The target is a stress-response A/B barrel domain-containing protein: MAPVTRFAAFKYKPGTTNEQKRASLDGLIKLYEDNAHMVDVGPRGGANNSTEGFDKGFDVVFTVVFKSKAHRDEFVPDPAHLAYKESIMSIVEDVIVYDYEEGVFGY

The starting binder is a nanobody (VHH): EVQLVESGGGLVQPGRSLTLSCAASGSRLSEGVAGWYRQAPGKQRELVAAIYGESTGYADSVKGRFTISRDNAKNSIYLQMNSLRPEDTALYYCARIALRFPLKYYWGQGTQVTVSS

Modelled complex:
Amino acid sequence: MAPVTRFAAFKYKPGTTNEQKRASLDGLIKLYEDNAHMVDVGPRGGANNSTEGFDKGFDVVFTVVFKSKAHRDEFVPDPAHLAYKESIMSIVEDVIVYDYEEGVFGY
Amino acid sequence: EVQLVESGGGLVQPGRSLTLSCAASGSRLSEGVAGWYRQAPGKQRELVAAIYGESTGYADSVKGRFTISRDNAKNSIYLQMNSLRPEDTALYYCARIALRFPLKYYWGQGTQVTVSS
């Protein structure tokens, strides 16, 4: 079964503190640790340090490689995943998420 | 307008089974995450079970005893609750969670389940 890579980026609300950012990061790490059976790689990520002005205001990115589509689909209704999403609504203004299979473009 | 209507709650003896139903209108339950939450006296509301496509997730306290299912033709979800225990006593809510950020929840009115001799 082909792995599925998730790319996610967060845009923090104005005034979000470093302590709040750290808590969000720690929560994401724990979420994937508790669901390690679904994942081959990650989370891997970091704060944006690009200089060219194409970041659209997003602050941090993470990638995760799920073992398969089925594992990615299992993650969607996972109670810890839903709780994590709820926990970050107070500090995150916007999120981008893309899921893809490496090398599959459809053209 | 999204509406969710639960039914099937009641008083049952420990060890027995109960099936909860939730019918939706104004939104297709197949197009997002749908699930059951419960709130016991003196406790915070907790997710019991959720379904998305063919995938399901359960709270640890109910794994192996409860089963969520969906009937797309009836735009309904169900919670089969087997081997009920007194600690399952709670108000059970049907929920629709929109696949968006920030999360948007739609709630039913709740149906009471009481497990008691």
């Amino acid at each position: 079964m082909a792995p599925v890579t998730r790319f996610a980026a967060f845009k923090y609300k104005p005034g979000t503190t470093n302590e709040q950012k750290r808590a969000s990061l720690d929560g994401l790490i724990k979420l994937y640790e508790d669901n390690a059976h679904m994942v081959d790689v990650g989370p891997r990520g970091g704060a944006n340090n690009s200089t060219e002005g194409f970041d659209k205001g997003f602050d941090v990115v993470f990638t995760v490689v799920f073992k398969s589509k089925a594992h990615r689909d299992e993650f969607v209704p996972d109670p810890a995943h839903l709780a994590y999403k709820e926990s970050i609504m107070s500090i995150v203004e916007d999120v981008i998420v893309y899921d893809y299979e490496e090398g599959v473009f459809g053209y | 307008e999204v509406q969710l209507v639960e039914s099937g709650g009641g008083l049952v003896q420990p060890g027995r089974s109960l099936t909860l139903s939730c019918a939706a209108s104004g939104s297709r339950l197949s197009e997002g995450v749908a699930g059951w939450y419960r709130q016991a006296p003196g406790k915070q509301r907790e997710l019991v079970a959720a379904i998305y496509g063919e995938s399901t997730g359960y709270a640890d306290s109910v794994k192996g005893r409860f089963t969520i299912s969906r009937d797309n033709a009836k735009n309904s979800i169900y919670l089969q609750m087997n081997s009920l225990r007194p600690e399952d006593t709670a108000l059970y809510y049907c929920a629709r969670i929109a696949l968006r950020f920030p999360l948007k929840y739609y709630w039913g009115q709740g149906t009471q389940v009481t497990v008691s001799s």

Numbering runs sequentially along each chain, without an antibody scheme. Nothing here is measured; every structure and outcome is a prediction.

The site is mostly helical. Target D73, V76 and P77 meet the binder's CDR2, and target P79 meets framework L47. Further along, target K85, E86, I88, M89 and V92 through V95 face CDR3.

## Candidate 1: Y52P + Y58A

In CDR2, Y52 rests against target V76 and P77, while Y58 grazes target P79. If Y52P + Y58A is introduced, the predicted verdict for binding is severe impairment, so the starting design remains the current lead. No reliable pose emerges. Proline may distort the loop as well as removing an aromatic contact, though Y58A could share the blame.

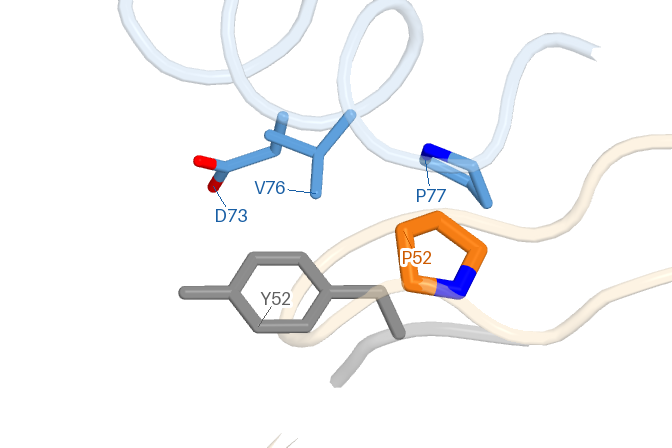
Y52P overlaid on the earlier pose, with the old side chain gray, the new one orange, and target D73, V76 and P77 blue. These views use one predicted model apiece and draw its polar contacts as dashes; a bond that most other predictions lack is treated as absent in the text.

## Candidate 2: I51S + A59V

CDR2 residues I51 and A59 skim target P77 and P79, respectively. One would expect this variant to bind about as tightly as the current lead, which stays. S51 remains peripheral, and V59 sits more fully against target P79, apparently adding too little to matter in this pair.

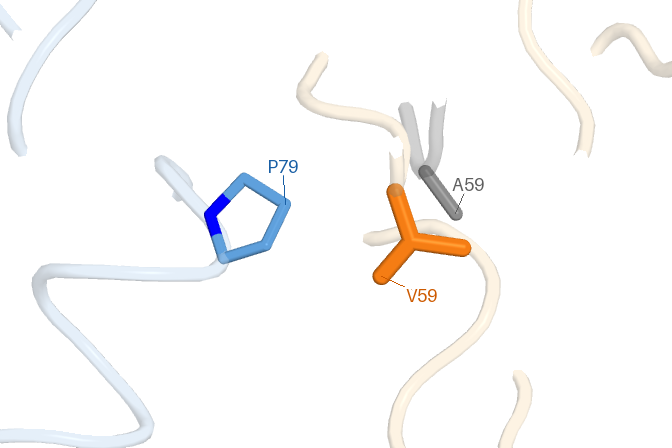
A59V beside target P79.

## Candidate 3: K104Y

K104, in CDR3, has no persistent target contact. With K104Y, the binder is predicted to bind more strongly and becomes the current lead. Y104 makes no lasting contact either, so the contacts leave the gain unexplained.

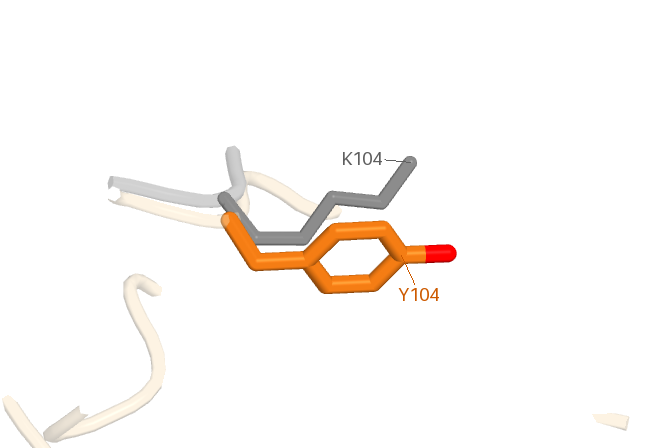
K104Y, with no target residue near enough to draw.

## Candidate 4: Y52D + T56Y

Binder Y52 covers target V76 and P77, and its CDR2 neighbour T56 brushes that same proline. Predicted effect on target engagement: sharply reduced, and the pair is dropped. The variant has no dependable pose. A carboxylate probably suits this nonpolar patch poorly, although the bulk of Y56 may also interfere.

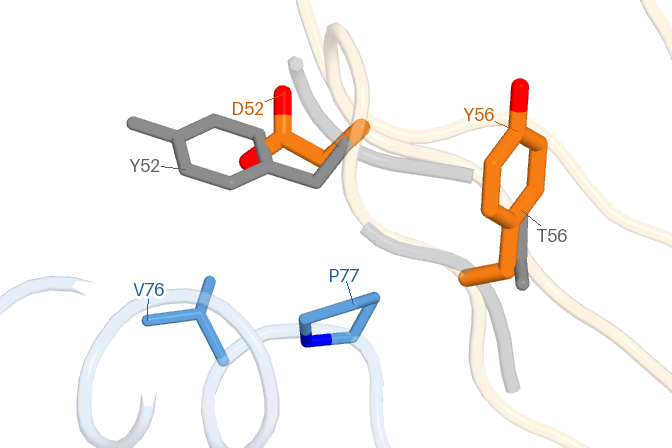
Y52D + T56Y with target V76 and P77.

## Candidate 5: Y52W

Here binder Y52, over target V76 and P77, changes alone. With tryptophan in its place, the computed verdict is a large loss of binding, and tyrosine stays. W52 reaches both residues, and binder L47 gains target L82, so lost contacts do not explain the result. The larger ring may fit awkwardly, or the tyrosine hydroxyl may matter.

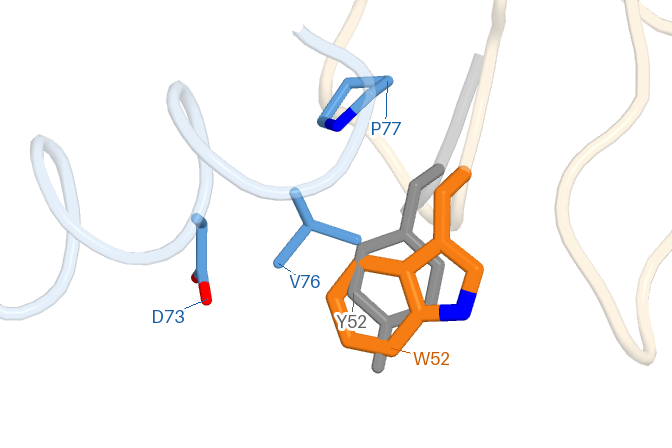
Y52W with target D73, V76 and P77.

## Candidate 6: V33L + I97D

V33 in CDR1 only just reaches target V76 and L82; I97 in CDR3 has no regular partner. One would expect this variant to bind more tightly, and both substitutions enter the current lead.

L33 settles against target P77 and L82, while D97 lightly meets target K85. Binder L47 gains target L82 and binder Y52 gains target D73, though binder Y105 loses its hydrogen bond and contact with target E86. Leucine's longer reach and an acid near lysine could each help.

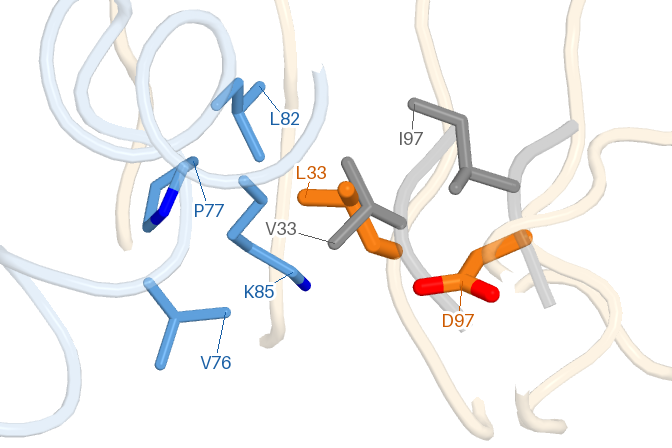
V33L + I97D with target V76, P77, L82 and K85.

## Candidate 7: S55N + Y105K

S55 in CDR2 leans on target P77, and Y105 in CDR3 now only skirts target L82 and E86. With both replaced, the binder is predicted to bind less strongly, so neither change is kept.

N55 spreads across target D73, E74 and P77, while K105 hardly reaches target E86. Binder L33 and L103 gain contacts, but binder F101 loses target M89, V92 and E93. The lysine seems to form no useful charge pair, and either substitution could cause the decline.

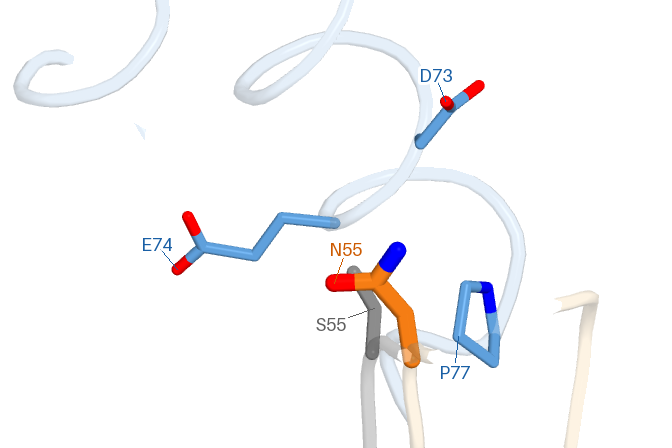
S55N with target D73, E74 and P77.

## Candidate 8: L33V + T56I

Binder L33 bridges target P77 and L82, while binder T56 lies at the proline's edge. Modelled effect on engagement: reduced, leaving the current lead in place. V33 holds only target L82, I56 stays marginal, and binder Y52, F101 and L103 lose target D73, M89 and E86, respectively. This supports the value of leucine's reach without isolating it.

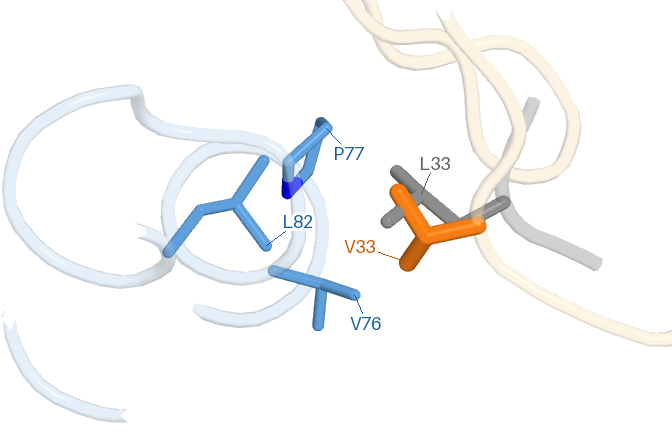
L33V with target V76, P77 and L82.

## Candidate 9: A50L + A59F

In CDR2, A50 sits against target P77 and A59 brushes target P79. If both are enlarged, the predicted verdict is heavy impairment, and the alanines stay. L50 adds target L82 just as binder L33 loses it; F59 remains peripheral, and binder S55 gains target D73. The two binder leucines may compete for space, though a penalty from F59 is also possible.

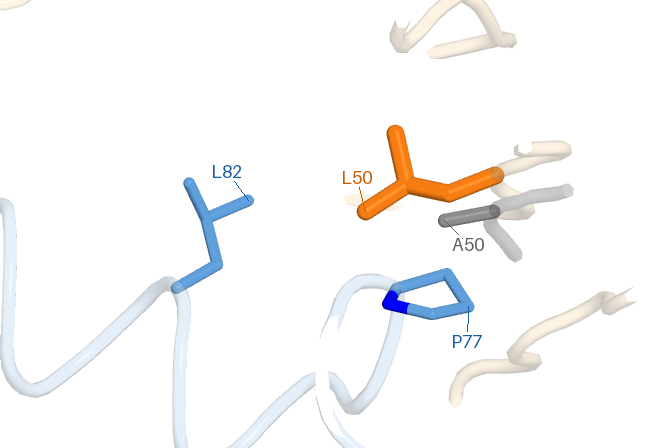
A50L with target P77 and L82.

## Candidate 10: L103Y

L103 in CDR3 lies along target K85, E86 and M89. One would expect L103Y to bind more weakly than the current lead, and it is set aside. Y103 gives up target E86 and binder F101 loses target M89, although binder L33 gains target V76. A flat, polar-tipped ring probably fits this helix less well than leucine.

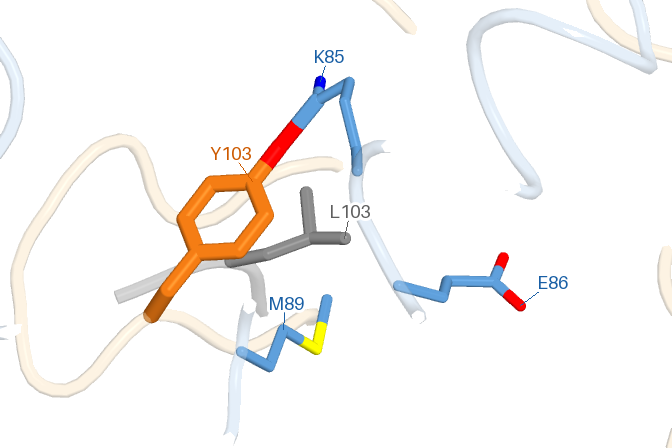
L103Y with target K85, E86 and M89.

## Candidate 11: A34T + L99P

Neither A34 in CDR1 nor L99 in CDR3 consistently touches the target. With A34T + L99P, the binder is predicted to bind more strongly and takes over as the current lead.

Both positions remain out of contact, yet the interface shifts. Framework Y37 gains target E86, binder S55 gains target D73, and binder L103 gains target V92, while binder F101 leaves target M89, V92 and E93. Proline may reshape CDR3 by restricting its backbone, but T34 could contribute too.

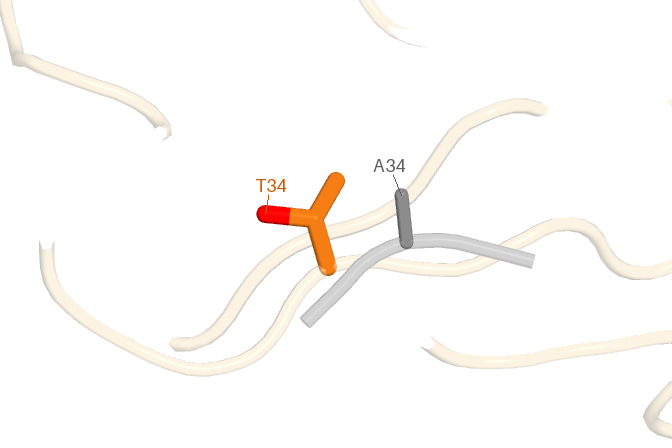
A34T, with no target residue close enough to show.

## Candidate 12: Y52G + P102K

Binder Y52 spans target D73, V76 and P77, while P102 in CDR3 grazes target D94 and V95. Predicted effect on engagement: greatly reduced, and the pair is discarded. G52 keeps only a trace of contact with target P77, and K102 merely skims target E93 and D94. Losing the ring likely costs more than a loosely placed lysine can recover.

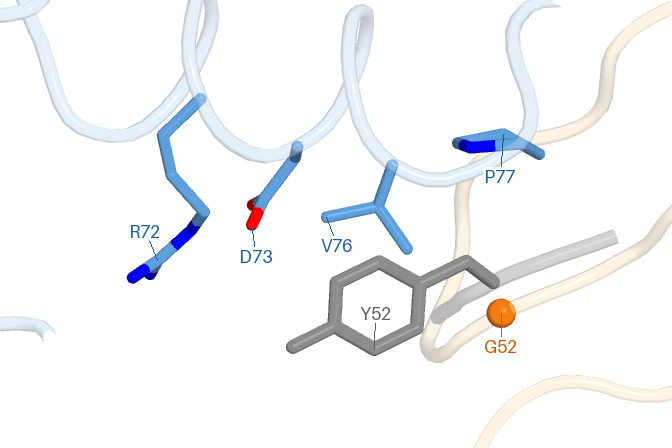
Y52G with target R72, D73, V76 and P77.

## Candidate 13: R28T

R28 in CDR1 makes no sustained target contact. If R28T is introduced, the computed verdict is essentially no change, and the current lead stands. T28 also lacks a partner, suggesting that this position lies outside the interface.

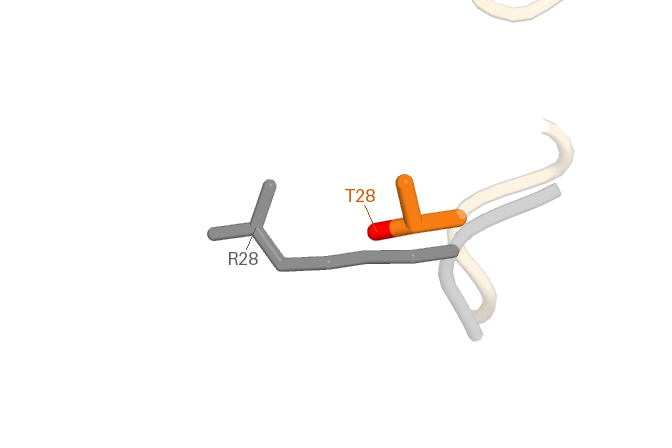
R28T, with no target residue within drawing range.

## Candidate 14: L33P + L103D

Binder L33 contacts target V76, P77 and L82; binder L103 now nestles among target I88, M89, V92 and V95. One would expect this variant to bind far more weakly, so both leucines stay.

P33 retains only target V76, and D103 disengages. Binder F101 moves onto target V92 and V95, while binder Y37 and Y105 lose their hydrogen bonds to target E86. The cost of burying a charge probably keeps D103 out of the hydrophobic patch, and proline may compound the damage.

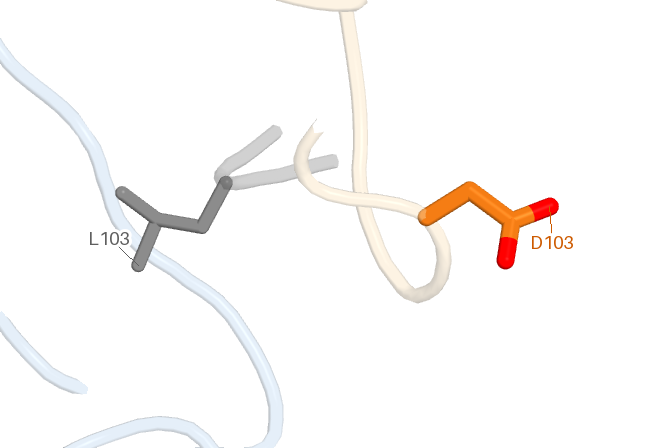
L103D with the earlier binder overlaid on the new pose and no target residue near enough to draw.

## Candidate 15: P102A + Y105F

Binder P102 skirts target D94 and V95. Binder Y105 lies against target K85, E86 and M89, hydrogen bonding to the glutamate. With both replaced, the binder is predicted to bind about as strongly, and the current lead is retained.

A102 stays marginal, F105 disengages, and binder Y37 also loses target E86. Binder Y104 picks up target M89, which may compensate; the hydrogen bonds to the glutamate appear dispensable here.

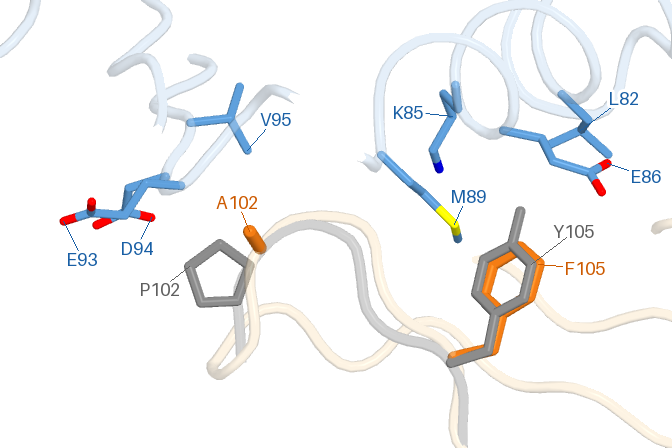
P102A + Y105F with target L82, K85, E86, M89, E93, D94 and V95.

## Candidate 16: Y52L

Binder Y52 rests on target D73, V76 and P77. Predicted effect of Y52L on engagement: reduced, and it is not adopted. L52 only brushes target V76, suggesting that hydrophobicity cannot replace the reach and flat face of tyrosine.

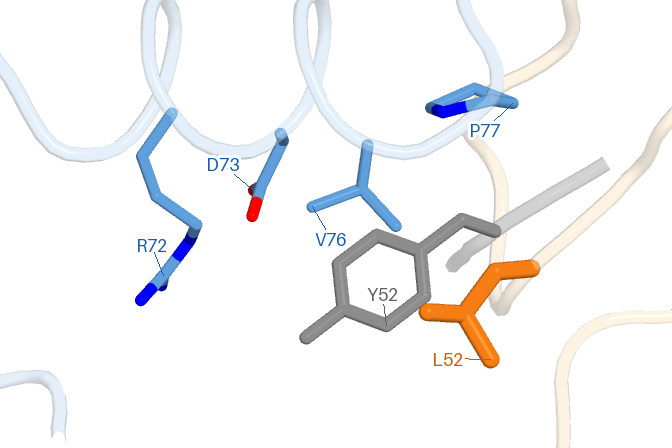
Y52L with target R72, D73, V76 and P77.

## Final design

The best design is candidate 11, carrying V33L + A34T + I97D + L99P + K104Y, and it is predicted to bind far better than the starting nanobody.

Final sequence: EVQLVESGGGLVQPGRSLTLSCAASGSRLSEGLTGWYRQAPGKQRELVAAIYGESTGYADSVKGRFTISRDNAKNSIYLQMNSLRPEDTALYYCARDAPRFPLYYYWGQGTQVTVSS

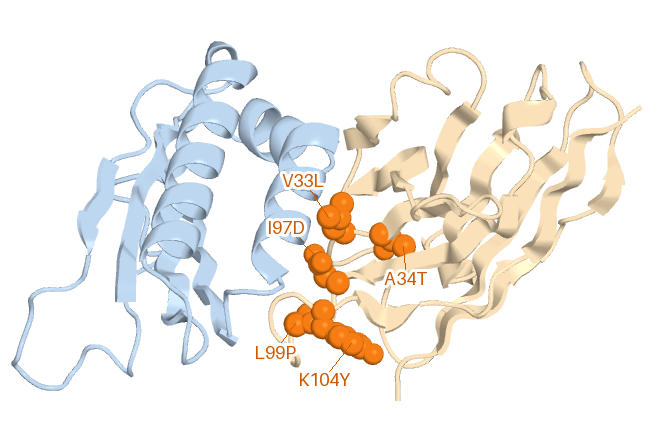
The final complex, with the target pale blue, the binder pale orange and the changed side chains as orange spheres.

## What this target wants

The predictions favor close fits to two largely nonpolar patches. Around target V76, P77, P79 and L82, the binder does best with tyrosine at 52, leucine at 33 and small residues at 50 and 55, supported by framework L47. Binder S55 also hydrogen bonds to the backbone of target D73. Against target I88, M89, V92 and V95, the preferred side chain is leucine at binder position 103.

Between the patches, binder D97 forms a salt bridge with target K85, while binder Y37 and Y105 offer seemingly replaceable hydrogen bonds to target E86. Binder Y104 and the T34 and P99 pair are favored despite lacking steady contacts.

The predictions argue against replacing binder Y52, even with tryptophan or leucine, and against tyrosine at 103. Paired substitutions also caution, less conclusively, against bulk at 50, a shorter side chain at 33 and an acid at 103.